A nanobody against GrpE from Halocatena marina, swap by swap

The starting design was a nanobody modelled against loops and strands of its target, the nucleotide exchange factor GrpE from Halocatena marina. All the complexes described here were computed, and the binding outcomes are predictions drawn from them, not measurements.

Target sequence: MRDSIARTLTHVTNSDIRSGIEAIARQLDDVFEAMNVTVFSPTPGDTVDPHRHRVIATTESDVPARTVVSVESPGYLMNQQVLQPARVVVSQK

Starting nanobody sequence: DVQLQESGGGLVQAGGSLRLSCAASGSILSIDAVGWWRQAPGKEREFVARIRNSGSTELADSVKGRFTISIDSAENTLALQMNRLKPEDTAVYYCFAAKYKLYWGQGTQVTVSS

Folding the sequences together gives this model.
């Protein structure tokens, strides 16, 4: 749900609708903080980390294999443990 | 969508210096990371340098001490200062931006003659 809210905000131009969605996002972030859940996202260009990242696809690219080319969704930690890995597309080379 | 335009490449003698510049269509400060990769003929594109939005910088071992990466926020440009250039630095240098995916510029040729 958090990822869908973030993606939706990139496309919403109506200020009343945008404000309502932003309020929902803030409420969700407050719940995550209360549960010691933190969001993390790899940066495209990073080498994949198999402990925190799940490779959902590979693509041909000019960068070396195992380089993150794009991030499909962020990951989540709870109390320093991976609750959900970040979903990434990596270079096949 | 981020559009990038490199400039400043050219021919230089070994030991010389060049400064590359990269203009971005959006605010550089809002991008997760910006930097440079390079590709020599017949080789994979290799990492050169980046600045993350945290302010931290990273350089490839092969260029540490010789290259410096910086952002001019007023001009919204990324720069790569290249000193003590060697023939092995010859490559096409690509500016990149990381914002949920990798965005690339068109590349600028750097040629270091012996």

Numbering runs sequentially along each chain, not by an antibody scheme. In the binder's CDR3 loop, Y100 and L102 made backbone-to-backbone hydrogen bonds with target strand residues V71 and V69, respectively, while K101 rested on target S70. Binder A98 lay against target P44, and L102 covered both that proline and target G45. From CDR2, R50 and R52 each formed a salt bridge with target D46.

The binder's framework took part too. Its W37 packed against target V63 and P64, and its W104 against V63. Binder E44 touched target P64 and paired with target K93, while binder R45 held target D62 through a salt bridge and a backbone hydrogen bond.

Each trial swapped binder residues in the best design so far, called the reference, and was compared with it.

Trial 1 combined S30R, F96Y and K101E, and the variant looked like a better binder in the prediction. Position 30, in CDR1, had no steady target contact with either side chain. In CDR3, Y96 grazed target P44 as the phenylalanine had, and E101 still rested on target S70. Binder W37 gained packing against target G45, but the contacts did not reveal which swap helped. All three were carried forward.

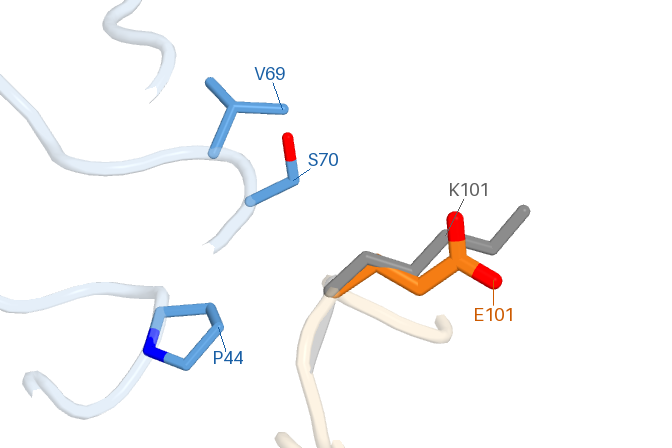
K101E beside target P44, V69 and S70, with the old side chain in gray, the new one in orange and target residues in blue. Throughout, dashed lines are the polar contacts of just the one model drawn; the description keeps to bonds found in a majority of the models.

Trial 2 examined Y100Q with L102Y, and the predicted result was a large loss of binding. The variant could not be placed on the target with confidence. Both positions had bonded to the target strand through their backbones, and L102 had also covered target P44 and G45. A bulkier tyrosine may have fitted poorly there, though the two swaps could not be separated.

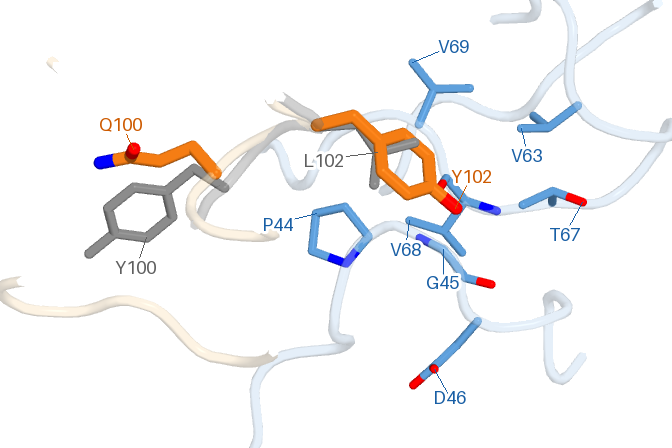
L102Y and Y100Q, overlaid on the reference pose, near target P44, G45 and V69.

Trial 3 made A98M and Y100K, and the predicted hold on the target became much looser. No reliable pose emerged. Alanine had put just a methyl group against target P44, so methionine may have been too long for the space. The lysine, at the position bonded to target V71, could also have contributed.

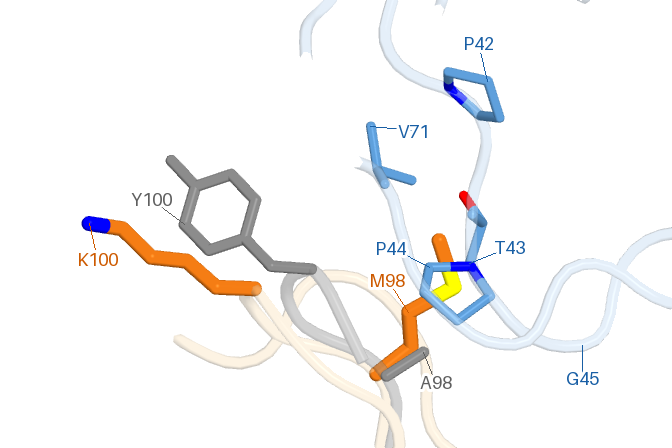
A98M and Y100K, overlaid on the reference pose, near target P44 and V71.

In trial 4, the model estimated that E101K boosted binding. This restored the original lysine, which rested on target S70 just as the glutamate had. The contacts offered no explanation, although positive charge may suit a site with acidic residues nearby. The result suggested that the gain in trial 1 had come from S30R, F96Y or both, despite K101E. The new reference kept those two swaps along with K101.

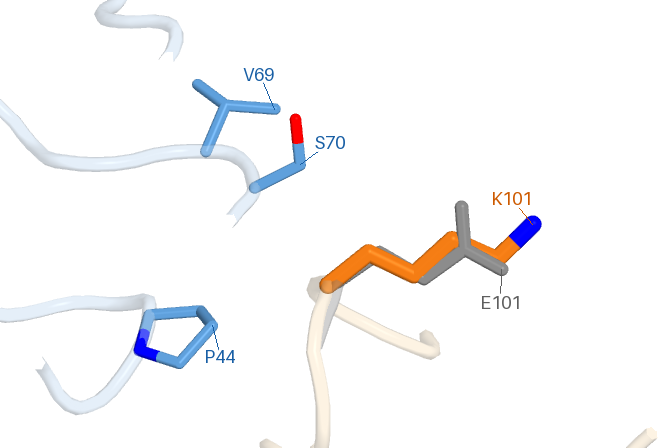
E101K beside target P44, V69 and S70.

The trial 5 variant, R52P with A98S, looked like a far worse binder in the model. It had no trustworthy pose. Proline could not replace the arginine's salt bridge to target D46 and might have distorted CDR2, while serine brought a polar hydroxyl to the nonpolar contact with target P44. Either could have mattered.

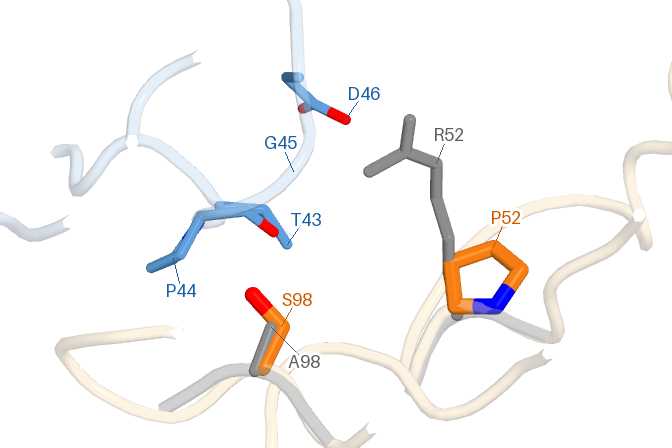
A98S and R52P, overlaid on the reference pose, near target P44 and D46.

For Y100S with L102I, in trial 6, the computed result was a loss of binding relative to the reference. Both backbone hydrogen bonds, to target V71 and V69, survived. I102 still packed on target P44 but no longer on G45. Isoleucine branches closer to the backbone than leucine and may have covered this loop less well, but the serine's share of the loss remained unknown.

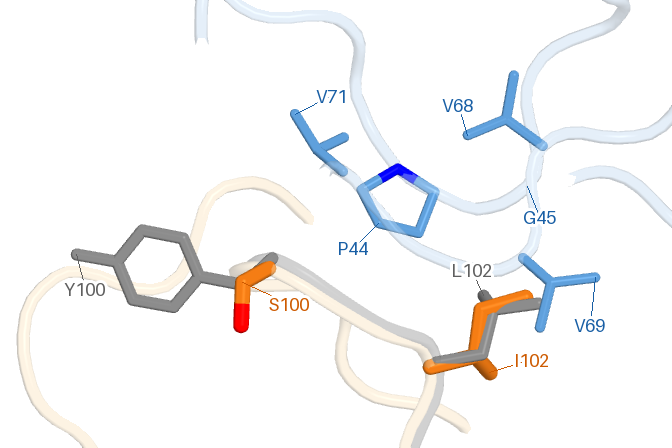
L102I and Y100S with target P44, G45, V69 and V71.

Trial 7 made R52Y alone, and the modelled grip loosened greatly. The tyrosine packed on target T43 and hydrogen-bonded to target D46 in place of the salt bridge. Binder R50 gained a hydrogen bond to the backbone of target G45, and L102 gained packing on target V69, while binder R45 lost its packing on target V63. The new contacts apparently could not make up for losing a charged partner for the aspartate.

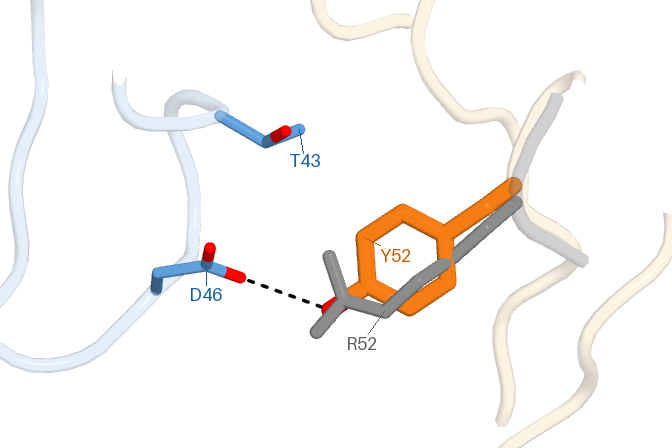
R52Y beside target T43 and D46.

In trial 8, R52N was estimated to diminish binding sharply. Asparagine, short and neutral, kept no steady contact with the target. Together with the tyrosine result, this suggested that polarity was not enough at position 52, and that arginine's reach and charge suited target D46.

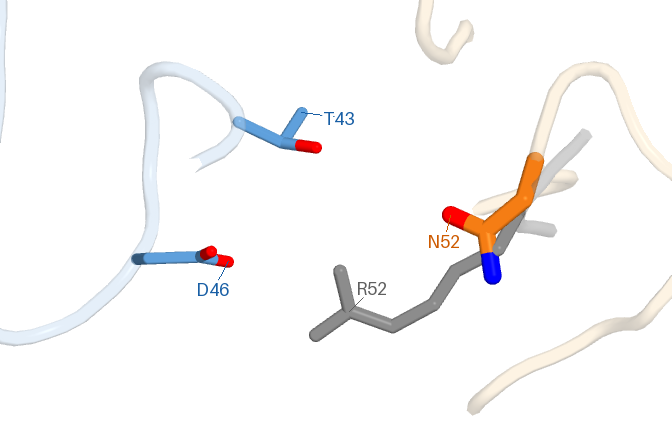
R52N with target T43 and D46.

Trial 9 paired I31M with D32Q in CDR1, and the variant was predicted to be a better binder. Position 31 made no steady contact before or after. Whereas D32 had only brushed target P42 and T43, Q32 hydrogen-bonded to the backbone of target S41 and P42 and packed on T43. Glutamine is longer than aspartate, and its amide can donate hydrogen bonds to backbone carbonyls. That made it the likelier source of the gain, though it was not isolated. Both swaps entered the reference.

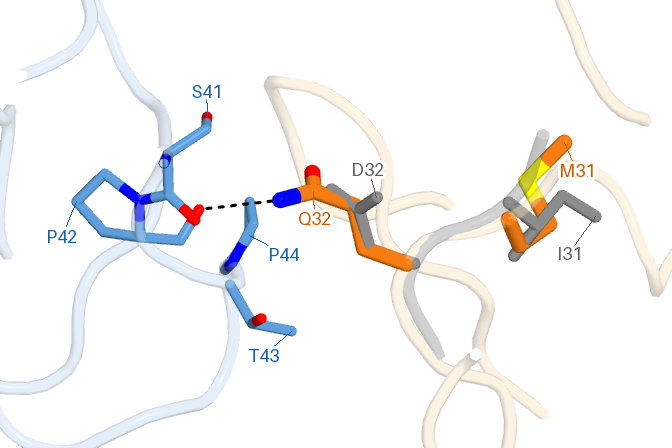
D32Q and I31M with target S41, P42, T43 and P44.

Trial 10 tested R50D, A98G and Y100R together, and predicted binding fell far below the reference. The model found no dependable placement. R50D put a negative charge where a salt bridge to target D46 had been, inviting repulsion, and A98G removed the methyl group that had met target P44. Y100R changed the residue bonded to target V71. Their separate effects could not be read from this trial.

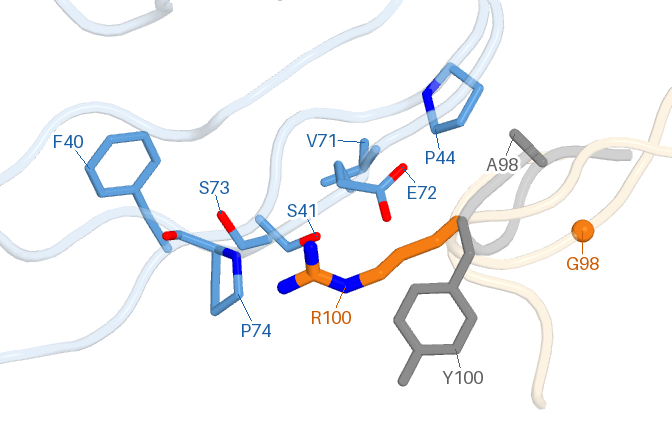
Y100R and A98G, overlaid on the reference pose, near target P44, V71 and E72.

Trial 11 brought Q32A, R52E and K101V, and the expected hold was much weaker. The binding pose became uncertain. Alanine lacked the amide that had bonded to target S41 and P42, glutamate reversed the charge facing target D46, and valine replaced the lysine on target S70. Given the earlier losses at position 52, R52E might have been enough on its own.

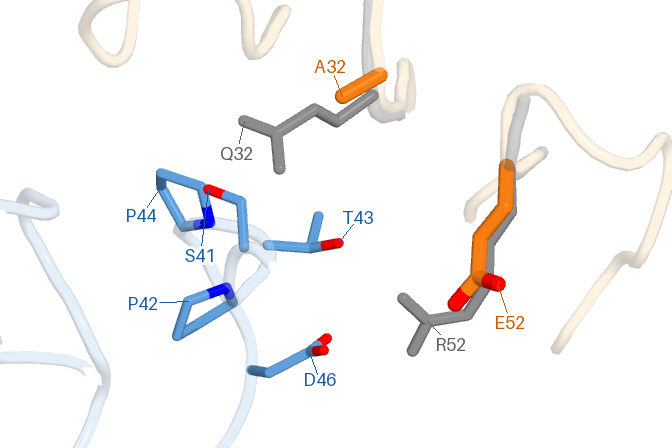
Q32A and R52E, overlaid on the reference pose, near target S41, P42, T43 and D46.

In trial 12, the model estimated that R50K with Y96R greatly reduced binding. It gave no convincing pose. Lysine preserved the positive charge that had paired with target D46, whereas arginine replaced an aromatic ring near target P44 with a flexible, charged chain. Y96R was chemically the more drastic swap, but this pair alone could not settle the cause.

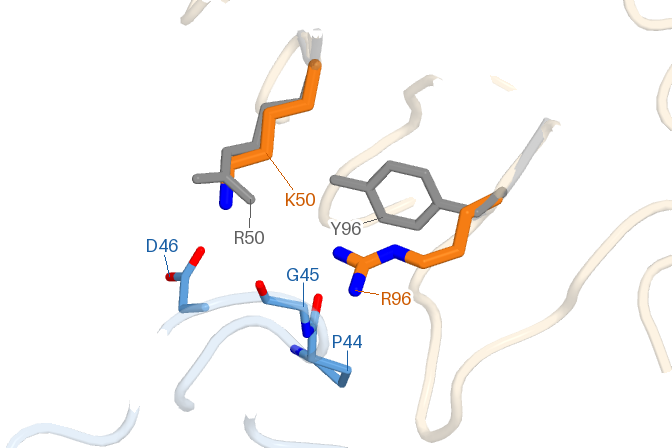
R50K and Y96R, overlaid on the reference pose, near target P44, G45 and D46.

With R52Q and Y96T, the trial 13 variant looked like a much poorer binder in the prediction. Q52 had no salt bridge to target D46 and merely skimmed target T43, while T96 lost the light touch on target P44. Binder Q32 also lost its bond to target S41, and L102 its packing on target G45. The hold on that whole loop seemed to have slackened, through either swap or both.

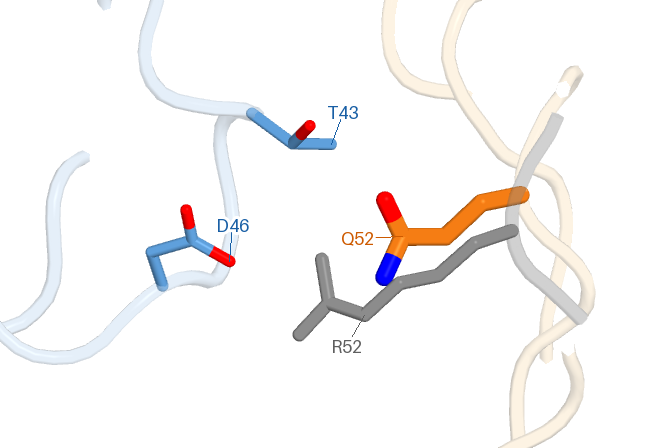
R52Q with target T43 and D46.

Trial 14 examined Y100R alone, and the result was predicted parity with the reference. Arginine kept the backbone pairing with target V71 and added hydrogen bonds to the backbone of target V71 and E72, without a clear benefit. The tyrosine ring thus seemed dispensable, and the loss in trial 10 was more plausibly due to R50D, A98G or both. The reference kept Y100.

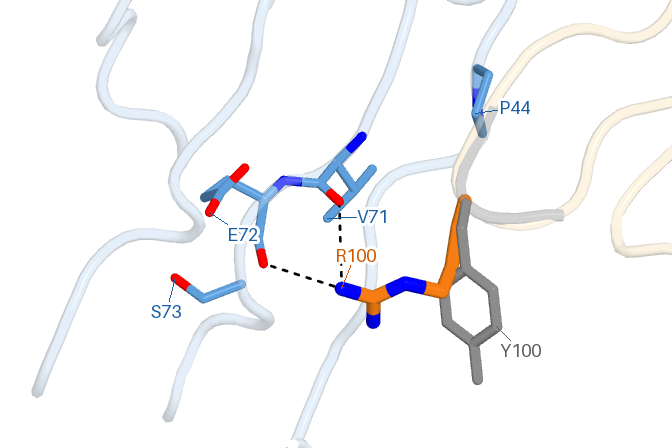
Y100R with target P44, V71, E72 and S73.

Trial 15 introduced Y96E, A98Y and Y100D, and the computed hold was far looser. The variant had no well-defined position on the target. A large ring replaced the small alanine against target P44 and may have clashed. Two new negative charges, at positions that had lain by target P44 and V71, may also have been unwelcome near target D46 and E72.

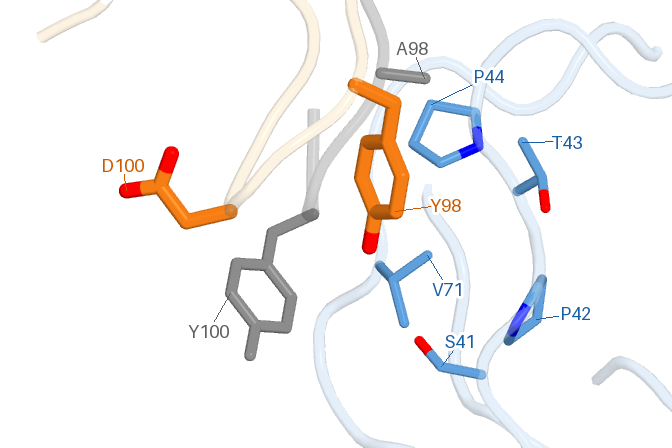
A98Y and Y100D, overlaid on the reference pose, near target T43, P44 and V71.

In trial 16, L102P was estimated to weaken binding severely. No credible pose remained. Leucine had packed on target P44 and G45 and paired its backbone with target V69. Proline has no backbone NH to donate, bends the chain and reaches less far, so it probably undermined both roles.

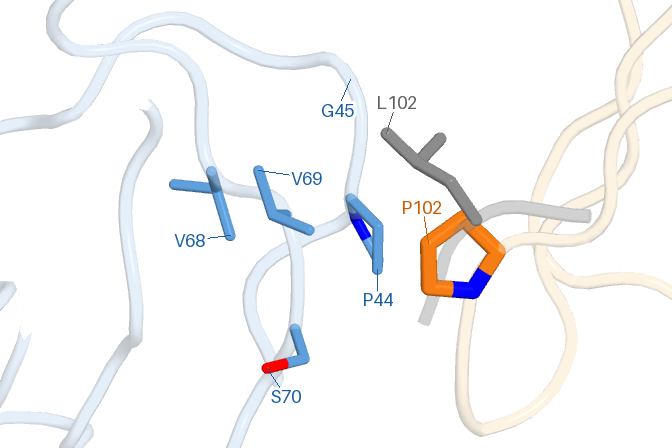
L102P, overlaid on the reference pose, near target P44, G45 and V69.

The trial 17 variant, R50K alone, looked like neither a better nor a worse binder in the model. Lysine maintained the salt bridge with target D46, suggesting that either positive side chain could serve here. This also pointed to Y96R as the likely cause of the loss in trial 12. The reference kept R50.

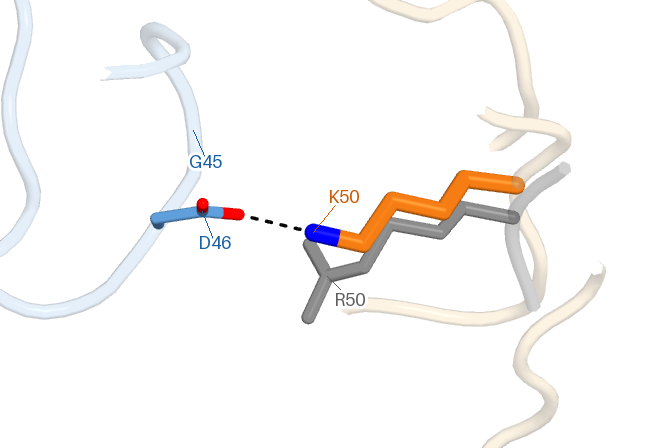
R50K beside target G45 and D46.

The best design overall came from trial 9 and carried S30R, I31M, D32Q and F96Y. It was predicted to bind far better than the start, with moderate confidence in its modelled interface.

Final nanobody sequence: DVQLQESGGGLVQAGGSLRLSCAASGSILRMQAVGWWRQAPGKEREFVARIRNSGSTELADSVKGRFTISIDSAENTLALQMNRLKPEDTAVYYCYAAKYKLYWGQGTQVTVSS

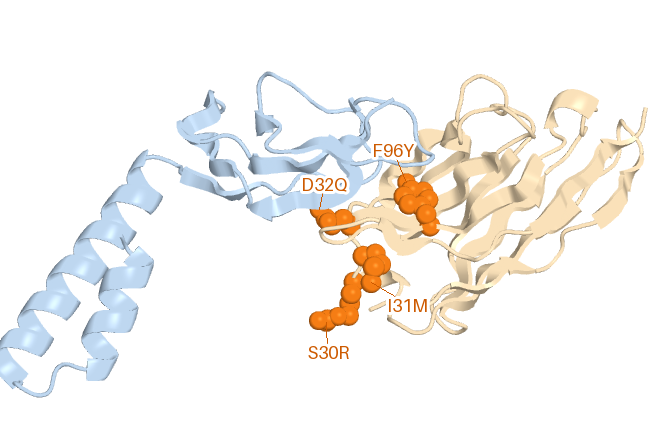
The whole final complex, with the target in pale blue, the binder in pale orange and the side chains that differ from the start as orange spheres.

For this target, the predictions favored two positive side chains facing its D46: arginine at binder position 52, and arginine or lysine at 50. Around target P44 and G45, they favored leucine at binder 102 and, on evidence from combined swaps only, a small alanine at 98 and an aromatic ring at 96. Along the target strand, the binder's backbone bonds at 100 and 102 persisted in the best design, with tyrosine or arginine acceptable at 100 and lysine preferred to glutamate at 101. Glutamine at binder 32 appeared to suit the exposed backbone of target S41 and P42. Framework residues W37, E44, R45 and W104 covered the target's D62 to P64 stretch, but were never varied.

The predictions argued most directly against neutral replacements for binder R52 and against proline at 102. Less directly, they discouraged acidic residues facing target D46, bulk at binder 98 and charge at 96. Extra contacts alone did not ensure better predicted binding, and seemed a poor trade for a salt bridge to the target's aspartate.